Q: A threonine in a target helix offers its backbone for a hydrogen bond amid largely nonpolar neighbours. It belongs to the ribosomal processing cysteine protease Prp from Clostridia.

The target sequence is: MITVNIVRDKSGFIWQYIVDGHAGYDEAGKDIICAAVTAVAYTGINALMELAGIKSYGLENGYMICSVPTDISPELKEKVSIILETVAVGFKQLELSYGDYVTVLDEEV

The starting minibinder, 82 residues long, is: SELEKLSKILMKNIKNTFEMAEDHLKADLKAAVEKGVEEGEDEDEAEAKAEKKIAAFEKFAQAYMKALRRLLNRVLKEAANQ

Here is the predicted structure of the unmutated complex.
């Protein structure tokens, strides 16, 4: 099971997403679901760097965290919001297609 | 407009990212087929499984691109109506 957490502030601005894979990922070296989740995750990381100048991610054993500072200019925040909403669409599309293998939690904090 | 420009560049970036991911998947599946055949798996069956997986990935990529075009068109429409 892959779990994706999308983290929003009170205004609905996405400032973090977390992709958590477990030990079964090793057996899934051929798993197109893992490939697609990774591809969606990297679209956000790559776009934040290239289009917003934000270096945003960390990898730990078994999961990926992408975070954005929340004290950025309104102009930059609009760019980031568009980028991260495209990422959220990708994860939700994967949950729709592969709900037995991908769960998306969309949380306000 | 700047938002239209951002939308186009973002779509290109996402498309390029998926092309690279597909290339990596194809390479991984090719290696898996070769290993499976070396261990006694039927070559035609192994290749068919790999082809089916690649097709599923491409189908997802196409569905995602379609969903993104809808999202970005909506964003542009809302900006024009402010």
């Amino acid at each position: 099971m892959i779990t994706v957490n999308i983290v929003r502030d009170k205004s609905g601005f996405i400032w973090q997403y977390i992709v958590d894979g477990h030990a079964g990922y090793d057996e899934a070296g051929k798993d197109i679901i893992c490939a697609a989740v990774t591809a969606v995750a990297y679209t956000g990381i790559n776009a934040l760097m290239e289009l917003a100048g934000i270096k945003s991610y960390g990898l730990e054993n078994g999961y990926m965290i992408c975070s954005v500072p929340t004290d950025i200019s309104p102009e930059l925040k609009e760019k980031v919001s568009i980028i991260l909403e495209t990422v959220a669409v990708g994860f939700k599309q994967l949950e729709l297609s592969y709900g037995d293998y991908v769960t998306v939690l969309d949380e306000e904090v | 407009s700047e938002l239209e420009k951002l939308s186009k560049i973002l779509m290109k970036n996402i498309k390029n990212t998926f092309e690279m991911a597909e290339d990596h998947l194809k390479a991984d599946l090719k290696a898996a087929v070769e290993k499976g055949v070396e261990e006694g798996e039927d070559e035609d069956e192994a290749e068919a499984k790999a082809e089916k997986k690649i097709a599923a990935f491409e189908k997802f990529a196409q569905a995602y691109m379609k969903a993104l075009r809808r999202l970005l068109n909506r964003v542009l429409k809302e900006a024009a109506n402010q």

How do they meet?

A: Two binder helices lie against a mostly helical surface, and binder Y64 bonds to that threonine, target T86. All structures and outcomes here are computed by a structural model, so they are plausible predictions that no measurement has checked.

Q: With the start as the incumbent, or best design so far, what does the mutation L68K do?

A: It is predicted to diminish binding sharply. On helix 2, L68 rests against target T86 and V89. Lysine leaves no reliable pose, probably because its charge is costly to bury there.

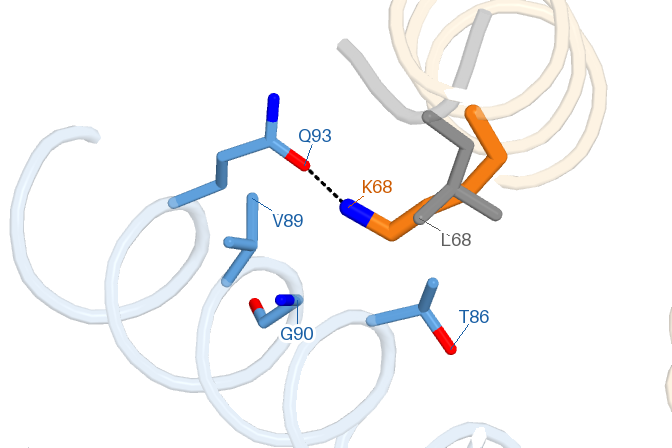
L68K is shown near target T86 and V89, with the old side chain gray, the new one orange and target residues blue. Throughout, dashed lines are the polar contacts of just the one model drawn; the text counts only contacts that most of the models share.

Q: What about L10M/L68Q?

A: This pair is also predicted to diminish binding greatly. L10, on helix 1, normally meets target L51 and I83. The variant cannot be placed confidently. Polarity at 68 is a suspect, but methionine may contribute.

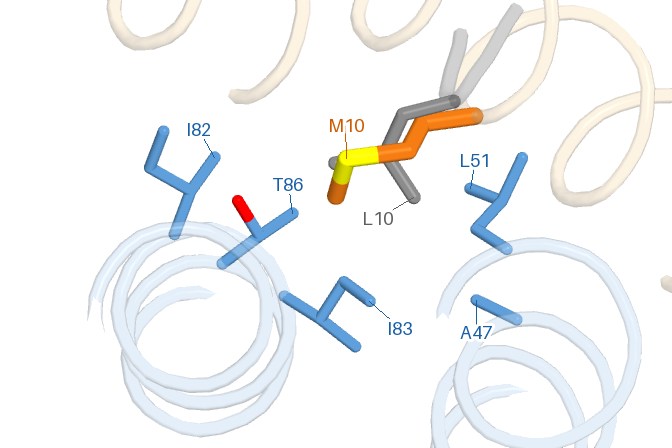
L10M is shown with target L51, I82 and I83.

Q: How does F60R fare?

A: Predicted binding diminishes steeply, with no dependable complex. The helix 2 ring lies among target A36, V40, Q93 and L94, a mostly nonpolar patch that likely suits charged arginine poorly.

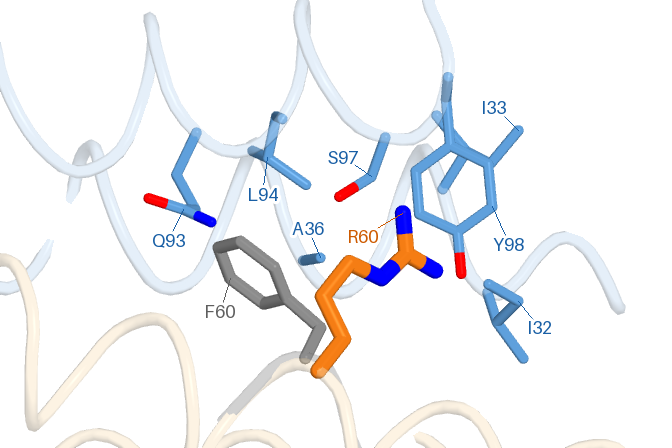
F60R is laid onto the earlier design's pose, beside target A36, Q93 and L94.

Q: And I14H/F60Y?

A: Together they are predicted to diminish binding severely, leaving the pose uncertain. In the incumbent, I14 on helix 1 touches target T43. Both mutations bring polar groups into the interface, and either could be responsible.

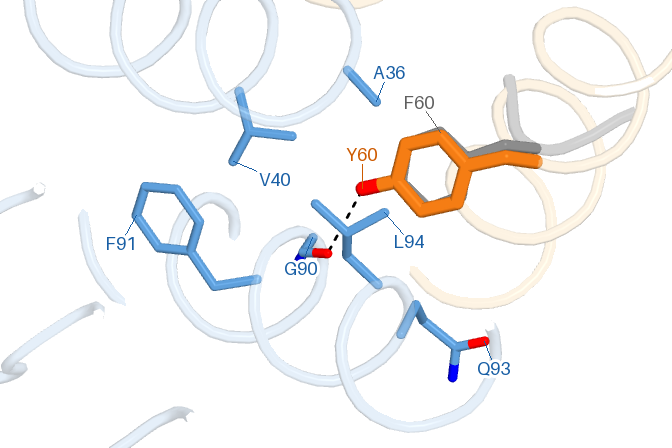
F60Y appears with target A36, V40 and L94.

Q: What happens with F60W?

A: It is predicted to diminish binding. Tryptophan keeps target A36, V40 and L94 but loses Q93, which binder A67 picks up. Binder T17 also loses its hydrogen bond to target N46, suggesting that the larger ring shifts the fit.

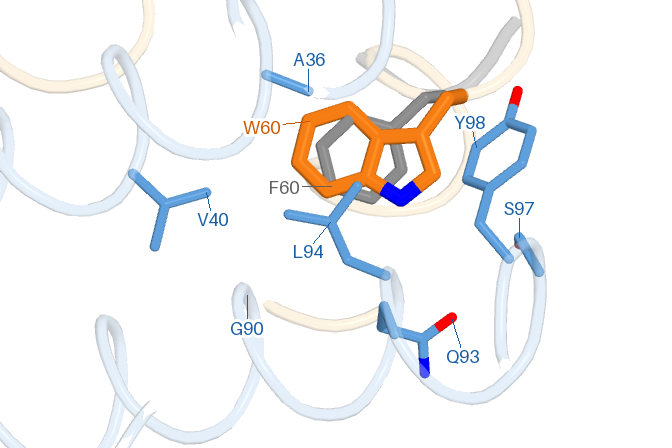
F60W is drawn among target A36, V40, Q93 and L94.

Q: What does the round with L29M give?

A: Predicted binding is about unchanged, so the incumbent stays. Neither side chain holds a steady target contact from this helix 1 position. Elsewhere, binder L10 gains target I82 while binder L25 loses target I32.

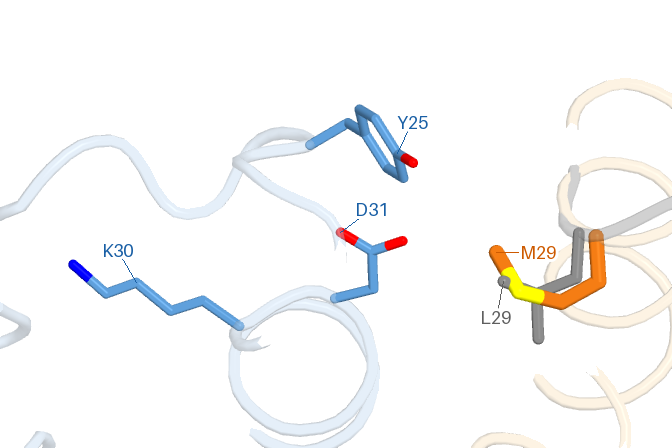
L29M is shown with target Y25, K30 and D31.

Q: And L29V/L68K?

A: The pair is predicted to diminish binding heavily, and no clear pose emerges. Lysine alone does the same beside target T86 and V89, so this says little about valine.

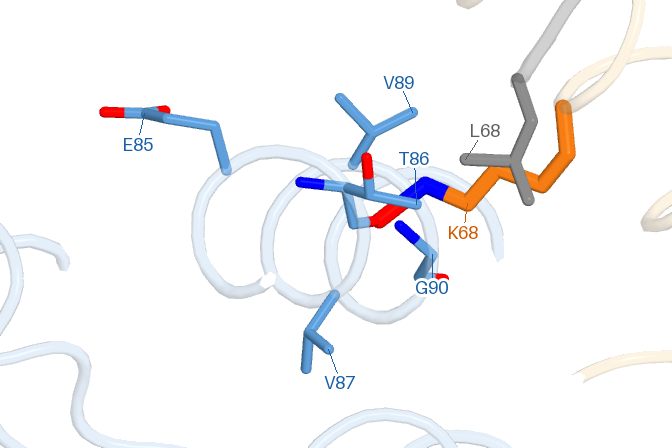
L68K appears beside target E85, T86 and V89.

Q: What comes of Y64Q?

A: Binding is predicted to diminish drastically, with no trustworthy placement. The helix 2 tyrosine covers target V40, V89 and G90 while bonding to the T86 backbone. Glutamine can form hydrogen bonds too, but presumably lacks the reach and broad face.

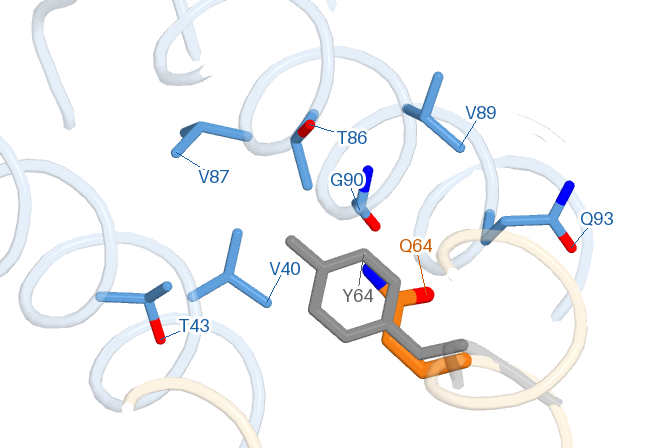
Y64Q is drawn with target V40, T86, V89 and G90.

Q: How about I14L/L72E?

A: These are predicted to diminish binding greatly, and the pose is unresolved. Leucine changes the branching next to target T43. Glutamate puts a charge on helix 2 where L72 grazes target I82 and T86. Their effects cannot be separated.

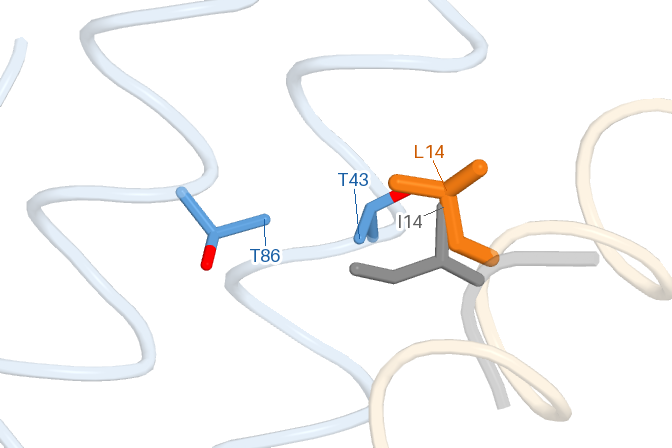
I14L is shown beside target T43 and T86.

Q: What does N13V do?

A: It is predicted to boost binding and becomes the incumbent. On helix 1, asparagine touches target A47 and hydrogen-bonds to E50. Valine gives up that bond and sits against target N46 and A47, while binder L71 loses target E85. A compact nonpolar contact seems worth more here than the polar link.

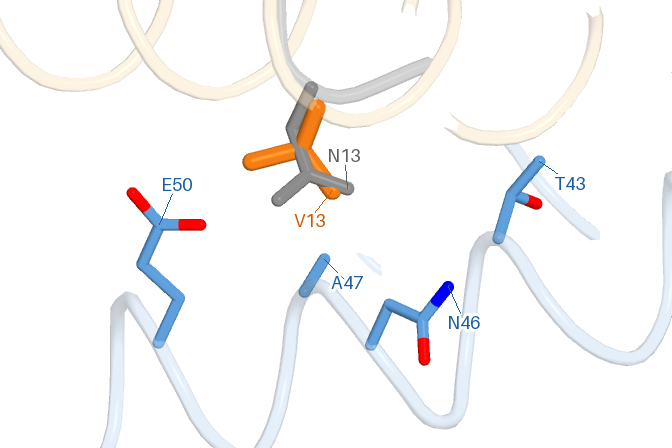
N13V appears with target N46, A47 and E50.

Q: With V13 in place, what of I9L/D28T?

A: The pair is predicted to boost binding strongly, and both are carried forward. These helix 1 positions keep their partners, target L51 and G29 respectively, and binder V13 now reaches L51 too. Closer packing around that leucine may explain the gain, though neither mutation is isolated.

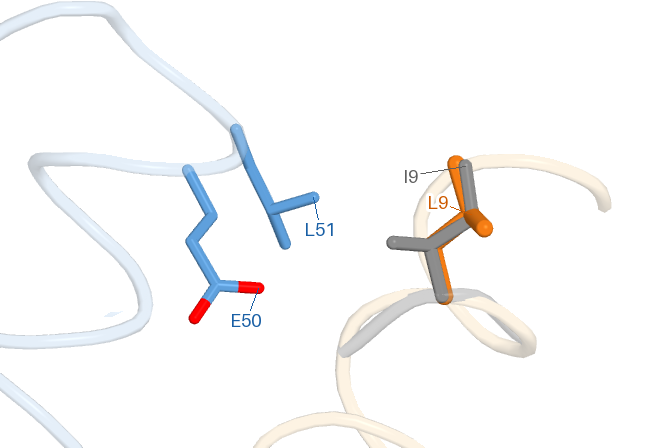
I9L is drawn beside target E50 and L51.

Q: How does Y64M fare on this incumbent?

A: It is predicted to diminish binding sharply, with no convincing pose. Methionine is nonpolar but has neither the ring nor the hydroxyl that bonds to target T86. As with glutamine, part of tyrosine's chemistry appears insufficient.

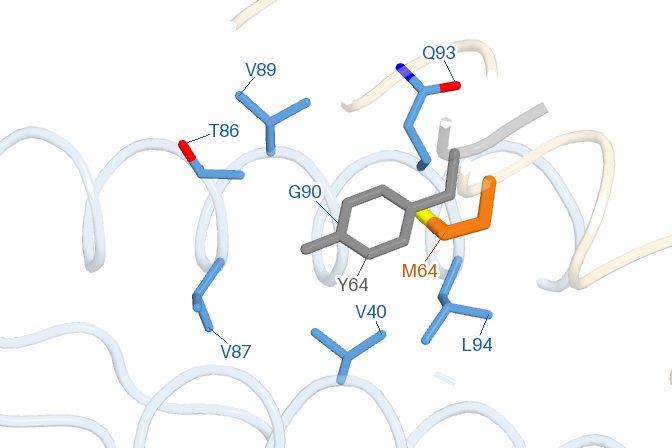
Y64M is shown among target V40, T86, V89 and G90.

Q: And T28S/L72R?

A: Predicted binding diminishes greatly. Serine only brushes target G29, and arginine finds no steady partner. Binder L25 gains target A35, but binder F18, Y64 and L71 lose target T43, V40 and T86, respectively. Either mutation might cause this wider loosening.

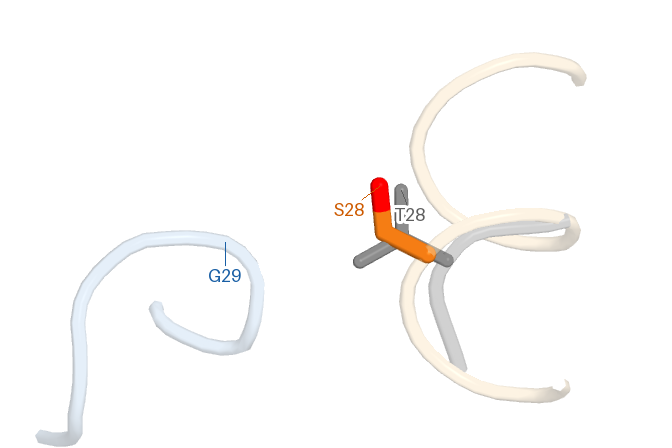
T28S appears next to target G29.

Q: What about F18Y/A63Y?

A: They are predicted to diminish binding severely, and the binder has no settled position. In the incumbent, F18 on helix 1 lies against target A39, V40 and T43, while A63 on helix 2 skims target Q93. A buried hydroxyl at 18 or crowding at 63 could account for it.

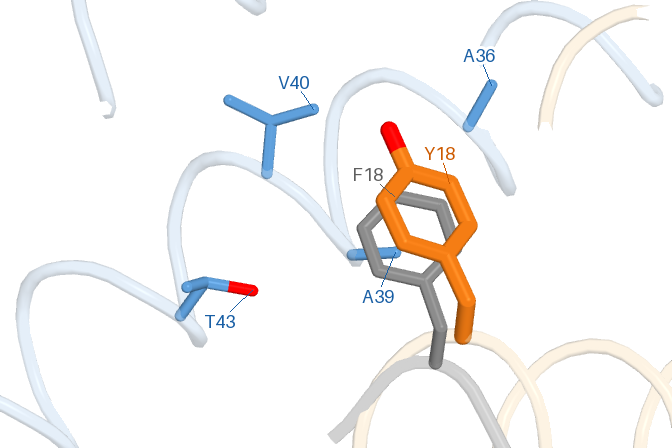
F18Y is drawn with target A39, V40 and T43.

Q: What happens with T28W?

A: This is predicted to diminish binding. The contact with target G29 disappears, although binder A56 gains target I32. The bulky ring may be unable to settle against the loop that holds the glycine.

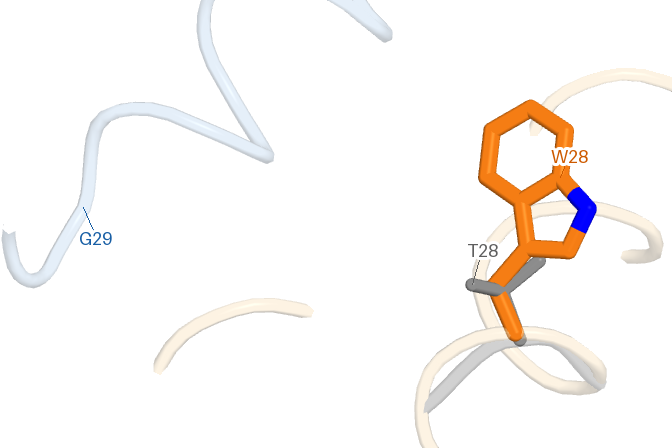
T28W is shown with target G29.

Q: And the round with T28D/L68A?

A: It is predicted to boost binding, giving a new incumbent. The restored aspartate still meets target G29, while alanine loses target V89 and only grazes T86. Binder Y64 now packs against target T86, as binder L71 loses that contact and binder F18 loses target T43. A small nonpolar residue at 68 may give the tyrosine room without burying a polar group, but the credit belongs to the pair.

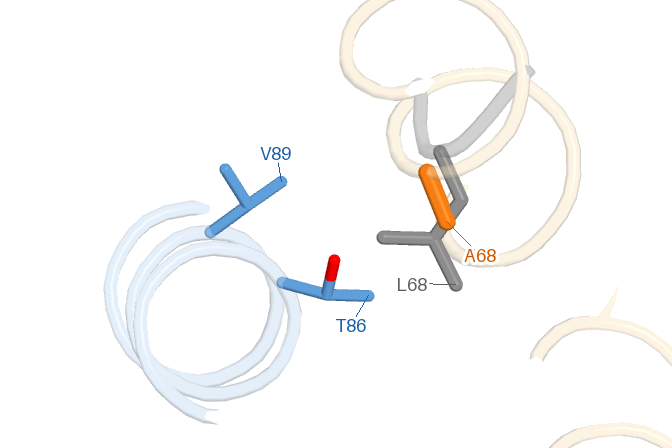
L68A appears beside target T86 and V89.

Q: What does L10I/F57W do?

A: Binding is predicted to diminish, so the incumbent stays. Isoleucine keeps target I83 and T86 but loses L51. On helix 2, tryptophan meets target A35 and A36 just as F57 does. Binder Y64 loses target V89, while binder L72 gains target T86. Altered branching or extra bulk could be the cause.

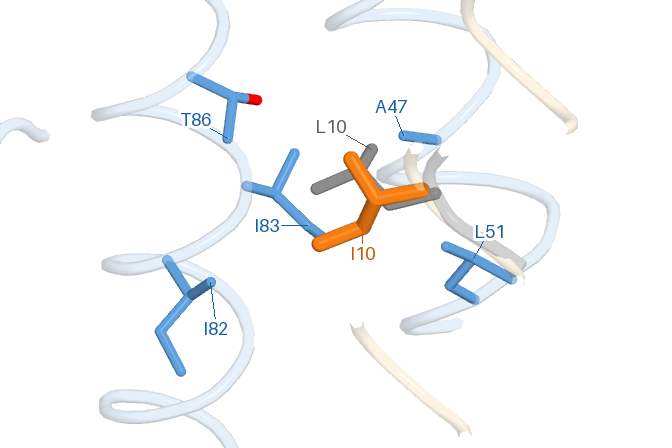
L10I is drawn with target L51, I83 and T86.

Q: Which design is best overall?

A: The one carrying I9L/N13V/L68A, which together are predicted to boost binding greatly over the start, with a confidently modelled interface.

Its sequence is: SELEKLSKLLMKVIKNTFEMAEDHLKADLKAAVEKGVEEGEDEDEAEAKAEKKIAAFEKFAQAYMKAARRLLNRVLKEAANQ

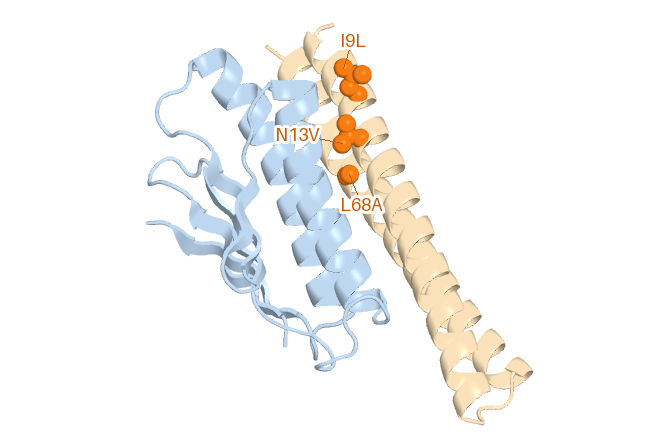
The whole final complex is shown with the target pale blue, the binder pale orange and side chains that differ from the start as orange spheres.

Q: What does this target want from a binder?

A: The predictions favor an aromatic core. Binder Y64 supplies a ring over target V40, V89 and G90 and a hydrogen bond to the T86 backbone. Binder F60 suits target A36, V40 and L94 better than arginine or tryptophan does. Binder F18 and F57 extend that core, though their replacements appear only in pairs.

Along helix 1, they favor aliphatic L9, L10 and V13 around target L51, with binder T17 keeping its bond to target N46. Position 28 accepts aspartate or threonine beside target G29. On helix 2, position 68 does best with a nonpolar side chain, alanine in the best design.

They disfavor positive charge at binder positions 60 and 68, tryptophan at 28 or 60, and flexible substitutes for Y64. Charge at 72 also looks risky, although that evidence comes only from paired mutations.